Swapping residues in a nanobody against a RutC family protein

The target is a RutC family protein from Smittium culicis.

Target sequence: MSSIQEVQVPNFPVGQAPYSRAIKAGETVYVSGQLAFDLNTNEFVNGDIVEQTNLCILNVKRVVEAAGSSLDKVVKVTVFLADINDWPAMNVEYAKHFLKPAPARSAFQVAALPFGAKIEMECIAVTN

Starting nanobody, the first parent sequence: EVQLVESGGGLVQAGGSLRLSCVASGIKLSDDGLAWYRQPPGNERDWVATIDGDRTWYADSVKGRFTVSRDNAKNTLYLQMNSLEPEDTATYYCWDAGNQIWGQGTLVTVSS

The two are predicted to dock like this:
């Protein structure tokens, strides 16, 4: 029977919201949607698409590392964009972090994102 | 053998212009997803501009002053930098996202 554990990310509180930063179930980590929060202040950064992509991925990185995983063990990414026309600029920054072989991915435009964000990103990673 | 080599950096007075080149050798530049980044002294590497096909994107700090372009026949990516400011002082790198290769960097120093 696989254990289910909430991942505790140092200095990155969730507050009162009804979700976990990530859940580790057996050897699989499910990471909630990450936004462009500054890694030191945990305040939302209303930057351009490239800055927000960088911060989203760095937040994914700190979450998967807290779960005993790493970016190179991410197997699936879902990217939510406020504007699909940002796809190419997002991809250029994304490629800095996800080296080949890259995770499986879906990316698409949504009606709105929290904080007026330009990008939100969730992922699934493995620990083995 | 496979590399991206930037050139065109140097010392320039504020208000001046420079044109940077990034020439690929041993590999063809990707058809899409090419960019310039810069690293100011003592700071992290920041995004400057992206070109994908005939579309371009620019950081707010350079918009209207910098133009990214490419010449496929010469296997070269360019950055035209006008109205340079001391804050533009940095090592400039080209990034080929499709091939996932960085250039070596070329230093631009803008003096008052």
């Amino acid at each position: 029977m696989s254990s289910i554990q909430e991942v505790q990310v140092p200095n990155f509180p969730v507050g009162q919201a009804p979700y976990s930063r990530a859940i580790k179930a057996g050897e699989t980590v499910y990471v909630s949607g990450q936004l462009a929060f500054d890694l030191n202040t945990n305040e939302f950064v209303n930057g351009d698409i490239v800055e927000q992509t960088n911060l989203c991925i760095l937040n994914v990185k700190r979450v998967v590392e807290a779960a005993g995983s790493s970016l190179d063990k991410v197997v699936k990414v879902t990217v939510f964009l406020a504007d699909i026309n940002d796809w190419p600029a997002m991809n250029v920054e994304y490629a800095k972090h996800f080296l080949k072989p890259a995770p499986a991915r879906s990316a698409f435009q949504v009606a709105a994102l929290p904080f007026g964000a330009k990008i939100e990103m969730e992922c699934i990673a493995v620990t083995n | 053998e496979v590399q991206l080599v930037e050139s065109g950096g140097g010392l320039v007075q504020a208000g001046g212009s420079l044109r940077l080149s990034c020439v690929a050798s041993g590999i063809k530049l990707s058809d899409d997803g090419l960019a310039w980044y810069r690293q100011p002294p003592g700071n992290e590497r920041d995004w400057v501009a992206t070109i994908d096909g005939d579309r371009t994107w620019y950081a707010d700090s350079v918009k209207g002053r910098f133009t990214v372009s490419r010449d496929n026949a010469k296997n070269t990516l360019y950055l035209q930098m006008n109205s340079l400011e001391p804050e533009d002082t940095a090592t400039y790198y080209c990034w080929d996202a499709g091939n996932q290769i960085w250039g070596q960097g070329t230093l631009v120093t803008v003096s008052s």

Every structure here, and every verdict on whether a swap helps, harms or preserves binding, is computed rather than measured.

The binder's A97, in CDR3, rests against target V92. Will swapping A to G at position 97 let the binder engage the target more strongly?

Result: No, less strongly, by prediction, so the parent sequence stays. G97 only grazes target A95. Losing the methyl group probably removes a small hydrophobic contact, and glycine may also loosen the loop.

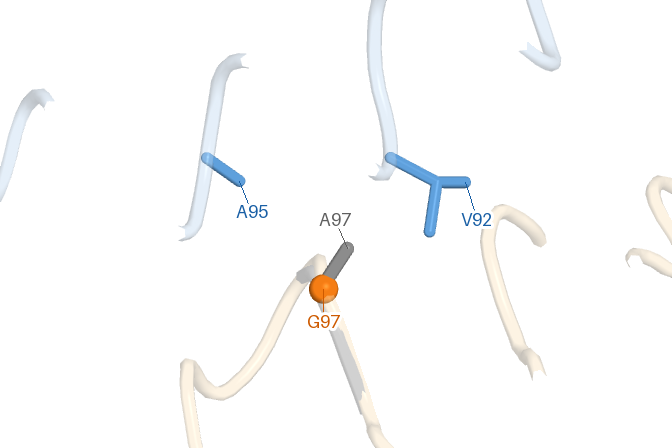
A to G at position 97, with the old side chain in gray, the new one in orange, and target V92 and A95 in blue. Throughout, dashed lines are the polar contacts of just the one model drawn; the discussion ignores those that don't recur across predictions.

In CDR2, the binder's W57 lies against target P88 and A89. What is the predicted effect on binding of W to I at position 57?

Result: Negative, and strongly so. The variant cannot be placed on the target with confidence. A short, branched side chain probably cannot replace the broad aromatic face that tryptophan offers the proline ring.

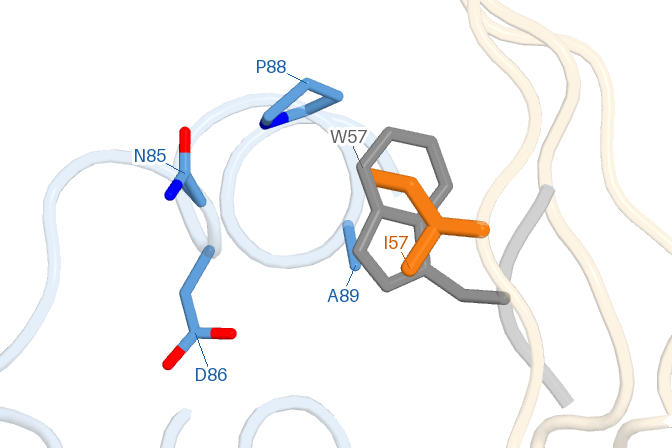
W to I at position 57, with target N85, D86, P88 and A89.

The binder's G33, in CDR1, just brushes target V92. If the binder carried G to L at position 33, would its binding get stronger?

Result: No, it is predicted to weaken greatly, and no reliable binding arrangement emerges. Glycine's lack of a side chain may be what lets the target helix come so close.

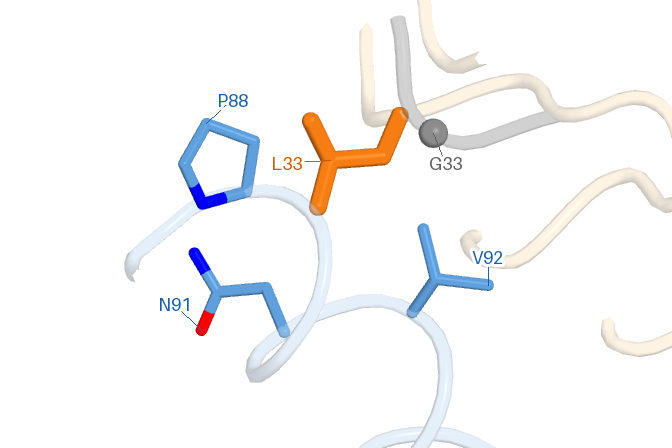
G to L at position 33, with target P88, N91 and V92.

In CDR3, the binder's W95 hydrogen-bonds to the backbone of target V92 and presses against target A95 and K96. Is the variant with W to V at position 95 predicted to bind more strongly?

Result: No, it appears to bind far more weakly, and its placement is uncertain. Valine remains hydrophobic, but it lacks both the ring NH and the wide surface of tryptophan, so it likely gives up the bond and much of the packing.

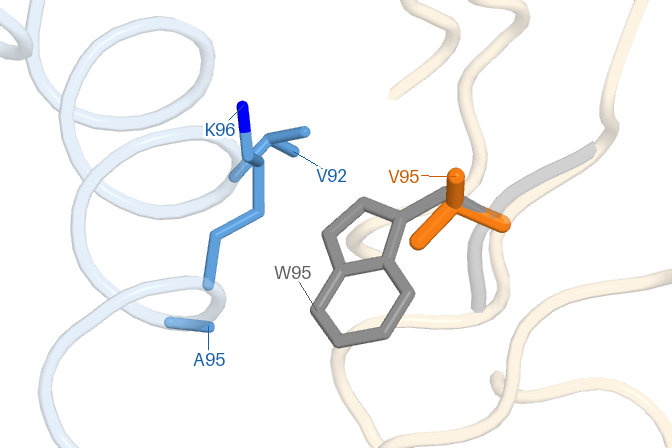
W to V at position 95, laid onto the parent's pose beside target V92, A95 and K96.

Back in CDR1, the binder's G33 has only its faint contact with target V92. Were the binder to carry G to Y at position 33, how would it fare relative to the parent sequence?

Result: Likely far worse, with no dependable model of the complex. As with leucine, the added bulk may have nowhere to go.

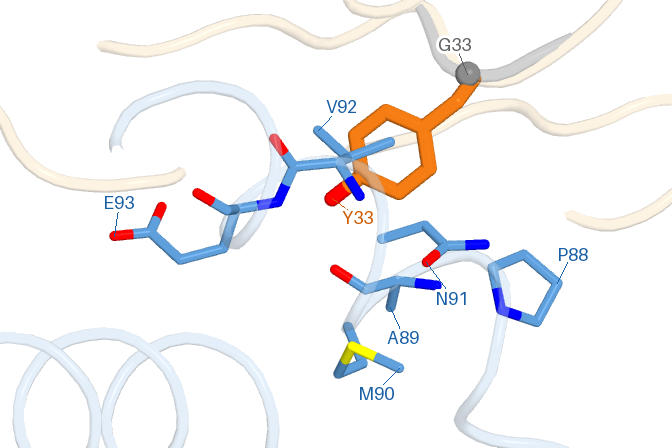
G to Y at position 33, laid onto the parent's pose beside target residues P88 through E93.

The binder's W95 touches target V92, A95 and the positively charged K96. Will W to D at position 95 let the binder engage the target more strongly?

Result: No, the prediction is for much weaker binding, without a trustworthy pose. Any attraction to the lysine apparently cannot repay the loss of the indole ring and the cost of putting a charge where it packed.

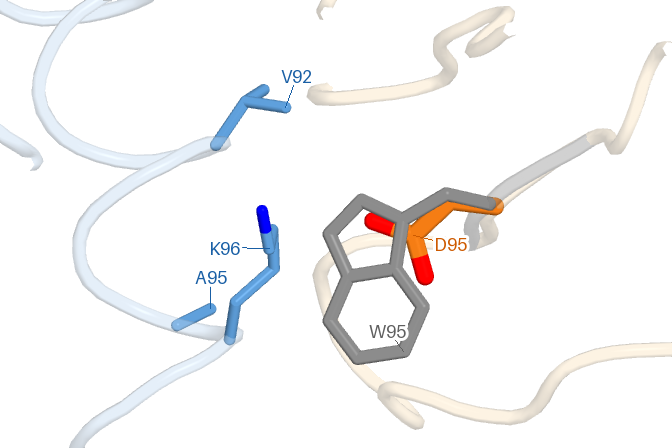
W to D at position 95, laid onto the parent's pose beside target V92, A95 and K96.

The binder's D52, in CDR2, sits against target P88. What effect is D to L at position 52 expected to have on binding?

Result: Negative, by a wide margin. L52 still sits against target P88, so the contacts do not explain the drop. Hydrophobicity alone is evidently not enough here.

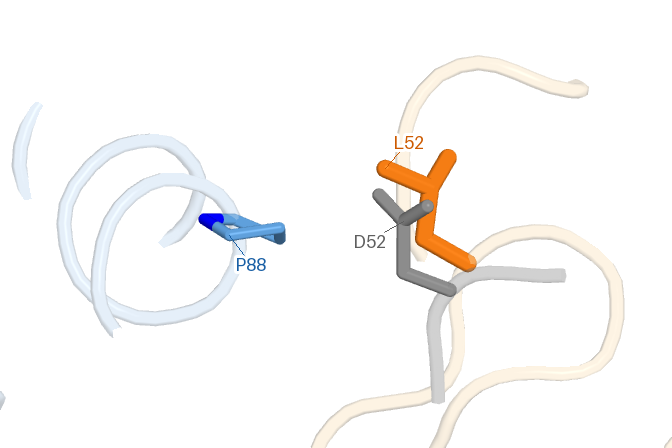
D to L at position 52, with target P88.

The binder's W57 covers target P88 and A89. If the binder carried W to Y at position 57, would its binding get stronger?

Result: No, it is expected to weaken. Y57 keeps both contacts and adds a hydrogen bond to the backbone of target N85. The loss is milder than with isoleucine, suggesting that a smaller aromatic ring does part of tryptophan's job, though the new bond does not make up the difference.

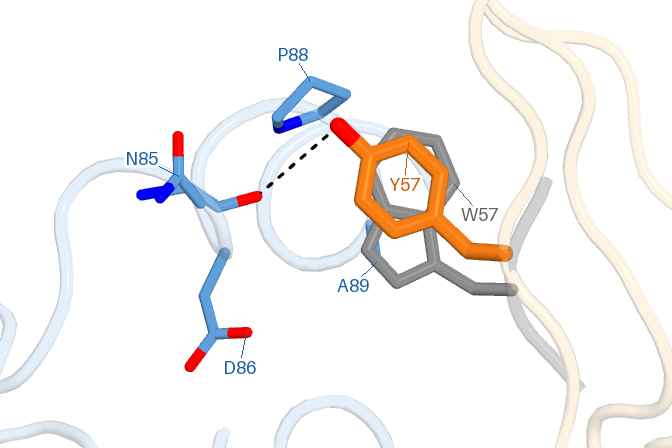
W to Y at position 57, with target N85, D86, P88 and A89.

In CDR1, the binder's L34 makes only glancing contact with target V92. Is the variant with L to P at position 34 predicted to bind more strongly?

Result: No, it appears to bind much more weakly and finds no convincing position on the target. Proline removes a backbone NH and restricts the chain's shape, which may distort the strand supporting the binding surface.

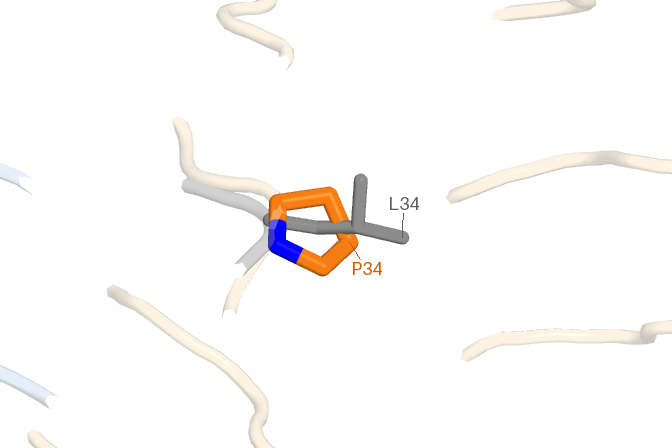
L to P at position 34, laid onto the parent's pose, with no target residue near enough to draw.

The parent sequence still sets W57 against target P88 and A89. How would a binder carrying W to L at position 57 compare?

Result: Likely far worse, and the modelled complex is unreliable. Leucine and isoleucine both cost more than tyrosine, which points to a need for a flat aromatic surface.

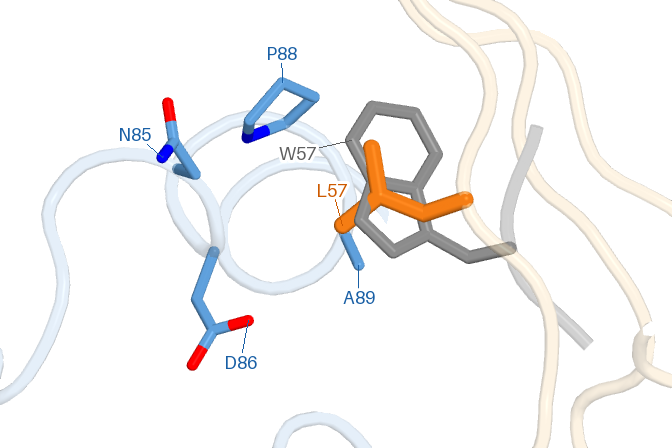
W to L at position 57, with target N85, D86, P88 and A89.

The binder's G33 lies just within reach of target V92. Will G to V at position 33 let the binder engage the target more strongly?

Result: No, computed binding is far weaker, with no well-defined pose. Even valine fares badly, as leucine and tyrosine do, so the site probably needs either the space or the backbone freedom that glycine provides.

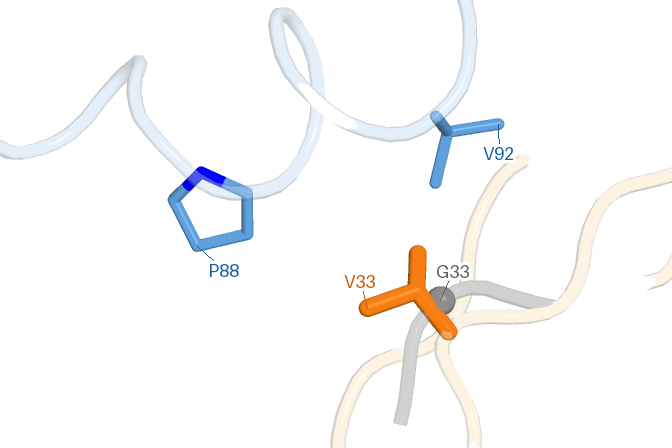
G to V at position 33, laid onto the parent's pose beside target P88 and V92.

In CDR2, the binder's T50 nestles against target V92. What is the predicted effect on binding of T to H at position 50?

Result: Negative, and the loss is large. The variant has no credible placement. Compact threonine likely fits closely beside the valine, where a larger, polar imidazole ring would crowd it.

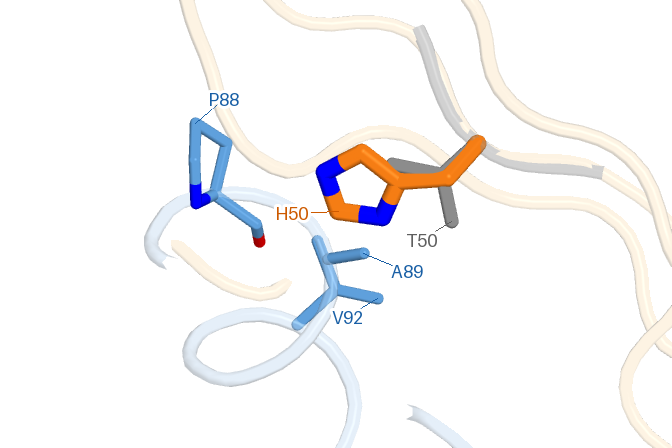
T to H at position 50, laid onto the parent's pose beside target P88, A89 and V92.

The binder's L34 scarcely reaches target V92. If the binder carried L to Q at position 34, would its binding get stronger?

Result: Yes, it is predicted to get stronger, and this variant becomes the parent sequence. Q34 also scarcely reaches target V92, but the binder's R55, in CDR2, gains a hydrogen bond to the backbone of target N85. The benefit may be indirect: glutamine, unlike proline, preserves normal backbone bonding and could subtly shift the neighboring loops.

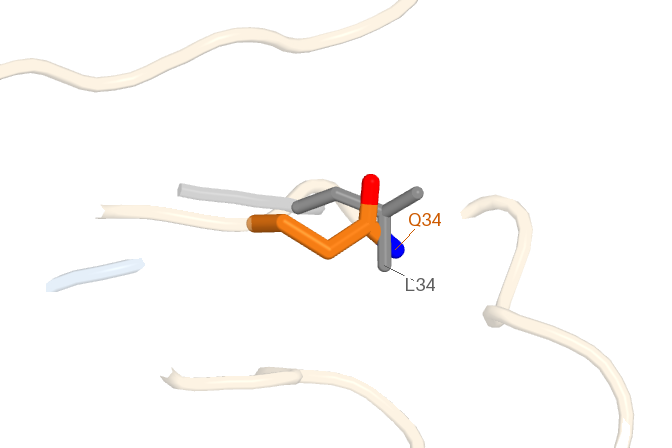
L to Q at position 34, with no target residue near enough to draw.

The binder's A35, next to the new Q34 in CDR1, lightly touches target V92. Is the variant with A to F at position 35 predicted to bind more strongly?

Result: No, it appears to bind far more weakly, and its position on the target is unresolved. A phenyl ring probably overfills the space beside the target helix. A light contact need not mean there is room to grow.

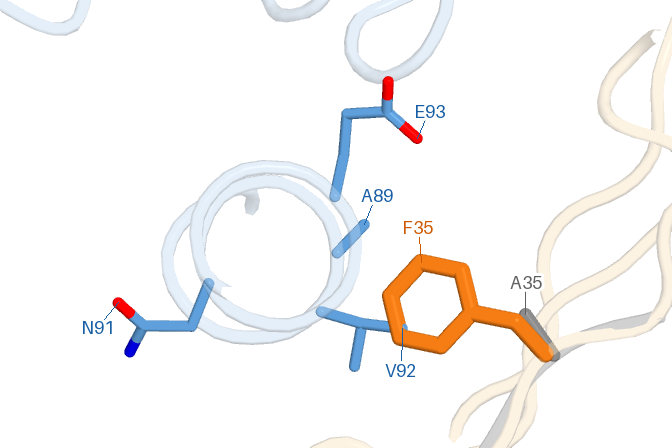
A to F at position 35, laid onto the parent's pose beside target A89, N91, V92 and E93.

The binder's D32, also in CDR1, skims target V92. Were the binder to carry D to E at position 32, how would it fare relative to the parent sequence?

Result: Likely on par, and the swap is not kept. E32 skims both N91 and V92 of the target. The charge is unchanged, and the extra length seems to add nothing substantial.

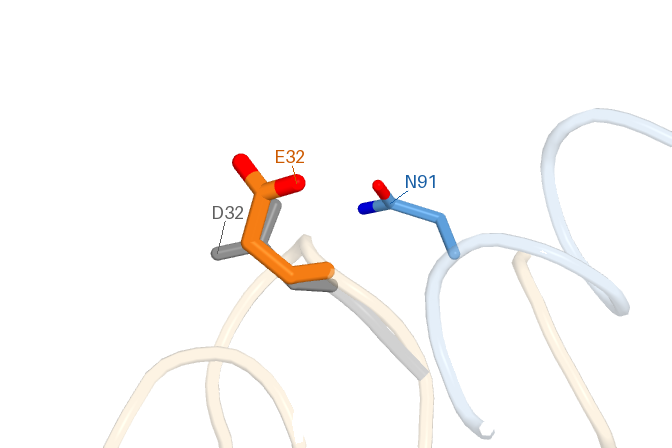
D to E at position 32, with target N91.

In CDR2, the binder's Y58 has marginal contact with target D48. Will Y to F at position 58 let the binder engage the target more strongly?

Result: No, it is expected to bind about as strongly, so Y58 stays. F58 has no consistent contact with the target, suggesting that the hydroxyl and the marginal contact contribute little.

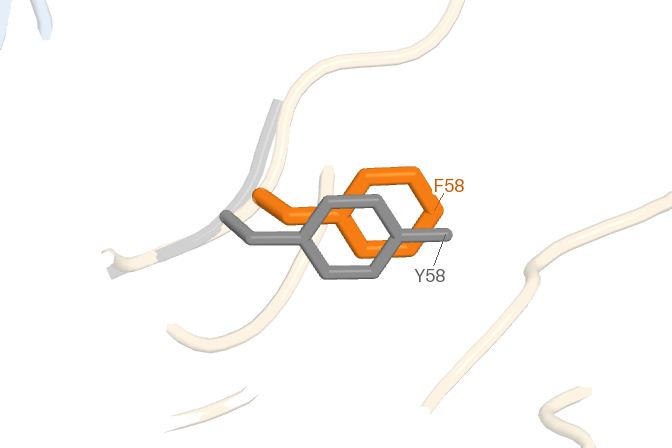
Y to F at position 58, with no target residue near enough to draw.

The binder's D52 leans on target P88. What is the predicted effect on binding of D to Y at position 52?

Result: Positive, and the swap joins Q34 in the parent sequence. Y52 keeps the contact with target P88 and also packs against target W87. Its flat ring plausibly suits the proline and reaches the tryptophan in a way that neither aspartate nor leucine does. The leucine variant lacked Q34, however, so that comparison is imperfect.

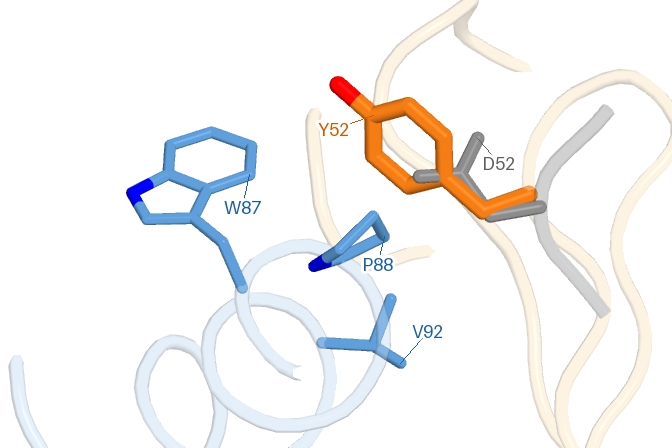
D to Y at position 52, with target W87, P88 and V92.

The best design overall carries L to Q at position 34 and D to Y at position 52. It is predicted to bind far better than the starting nanobody, and its interface is modelled with confidence. Positions are counted sequentially along each chain, not by an antibody numbering scheme.

Final sequence: EVQLVESGGGLVQAGGSLRLSCVASGIKLSDDGQAWYRQPPGNERDWVATIYGDRTWYADSVKGRFTVSRDNAKNTLYLQMNSLEPEDTATYYCWDAGNQIWGQGTLVTVSS

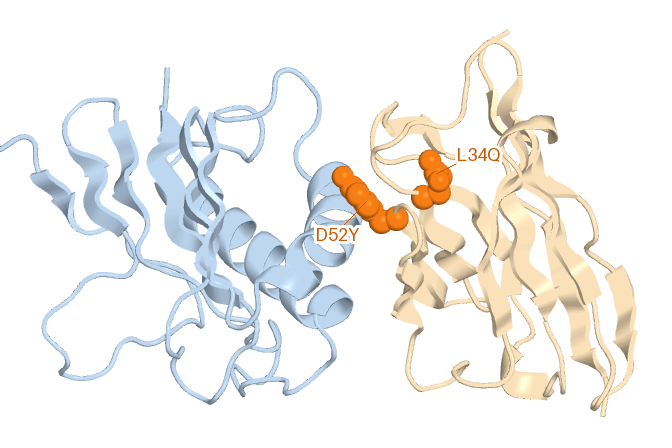
The whole final complex, with the target in pale blue, the binder in pale orange and the side chains that differ from the start as orange spheres.

The predictions favor a binder that lays aromatic rings along the target's helical stretch from W87 to K96. Binder Y52 meets target W87 and P88, binder W57 covers target P88 and A89, and binder W95 packs against target A95 and K96 while bonding to the backbone of V92. Around target V92, they favor the binder's small G33, A35, T50 and A97. Glutamine is preferred at binder position 34, apparently for an indirect effect.

Other modelled contacts come from positions that no swap tests. In the framework, binder Y37 bonds to target E93 and joins binder W102 against target K96, while binder W47 covers target D48 and V50. In the loops, binder R55 bonds to the backbone of target N85, the backbone of binder G98 bonds to target K100, and binder Q100 bonds to the target backbone at A95, F98 and K100 while resting on L99.

The predictions argue against added bulk at binder positions 33, 35 and 50, proline at 34, leucine at 52, glycine at 97, and smaller replacements for W57 or W95. Conservative swaps at the binder's peripheral positions 32 and 58 appear tolerated but offer no predicted gain.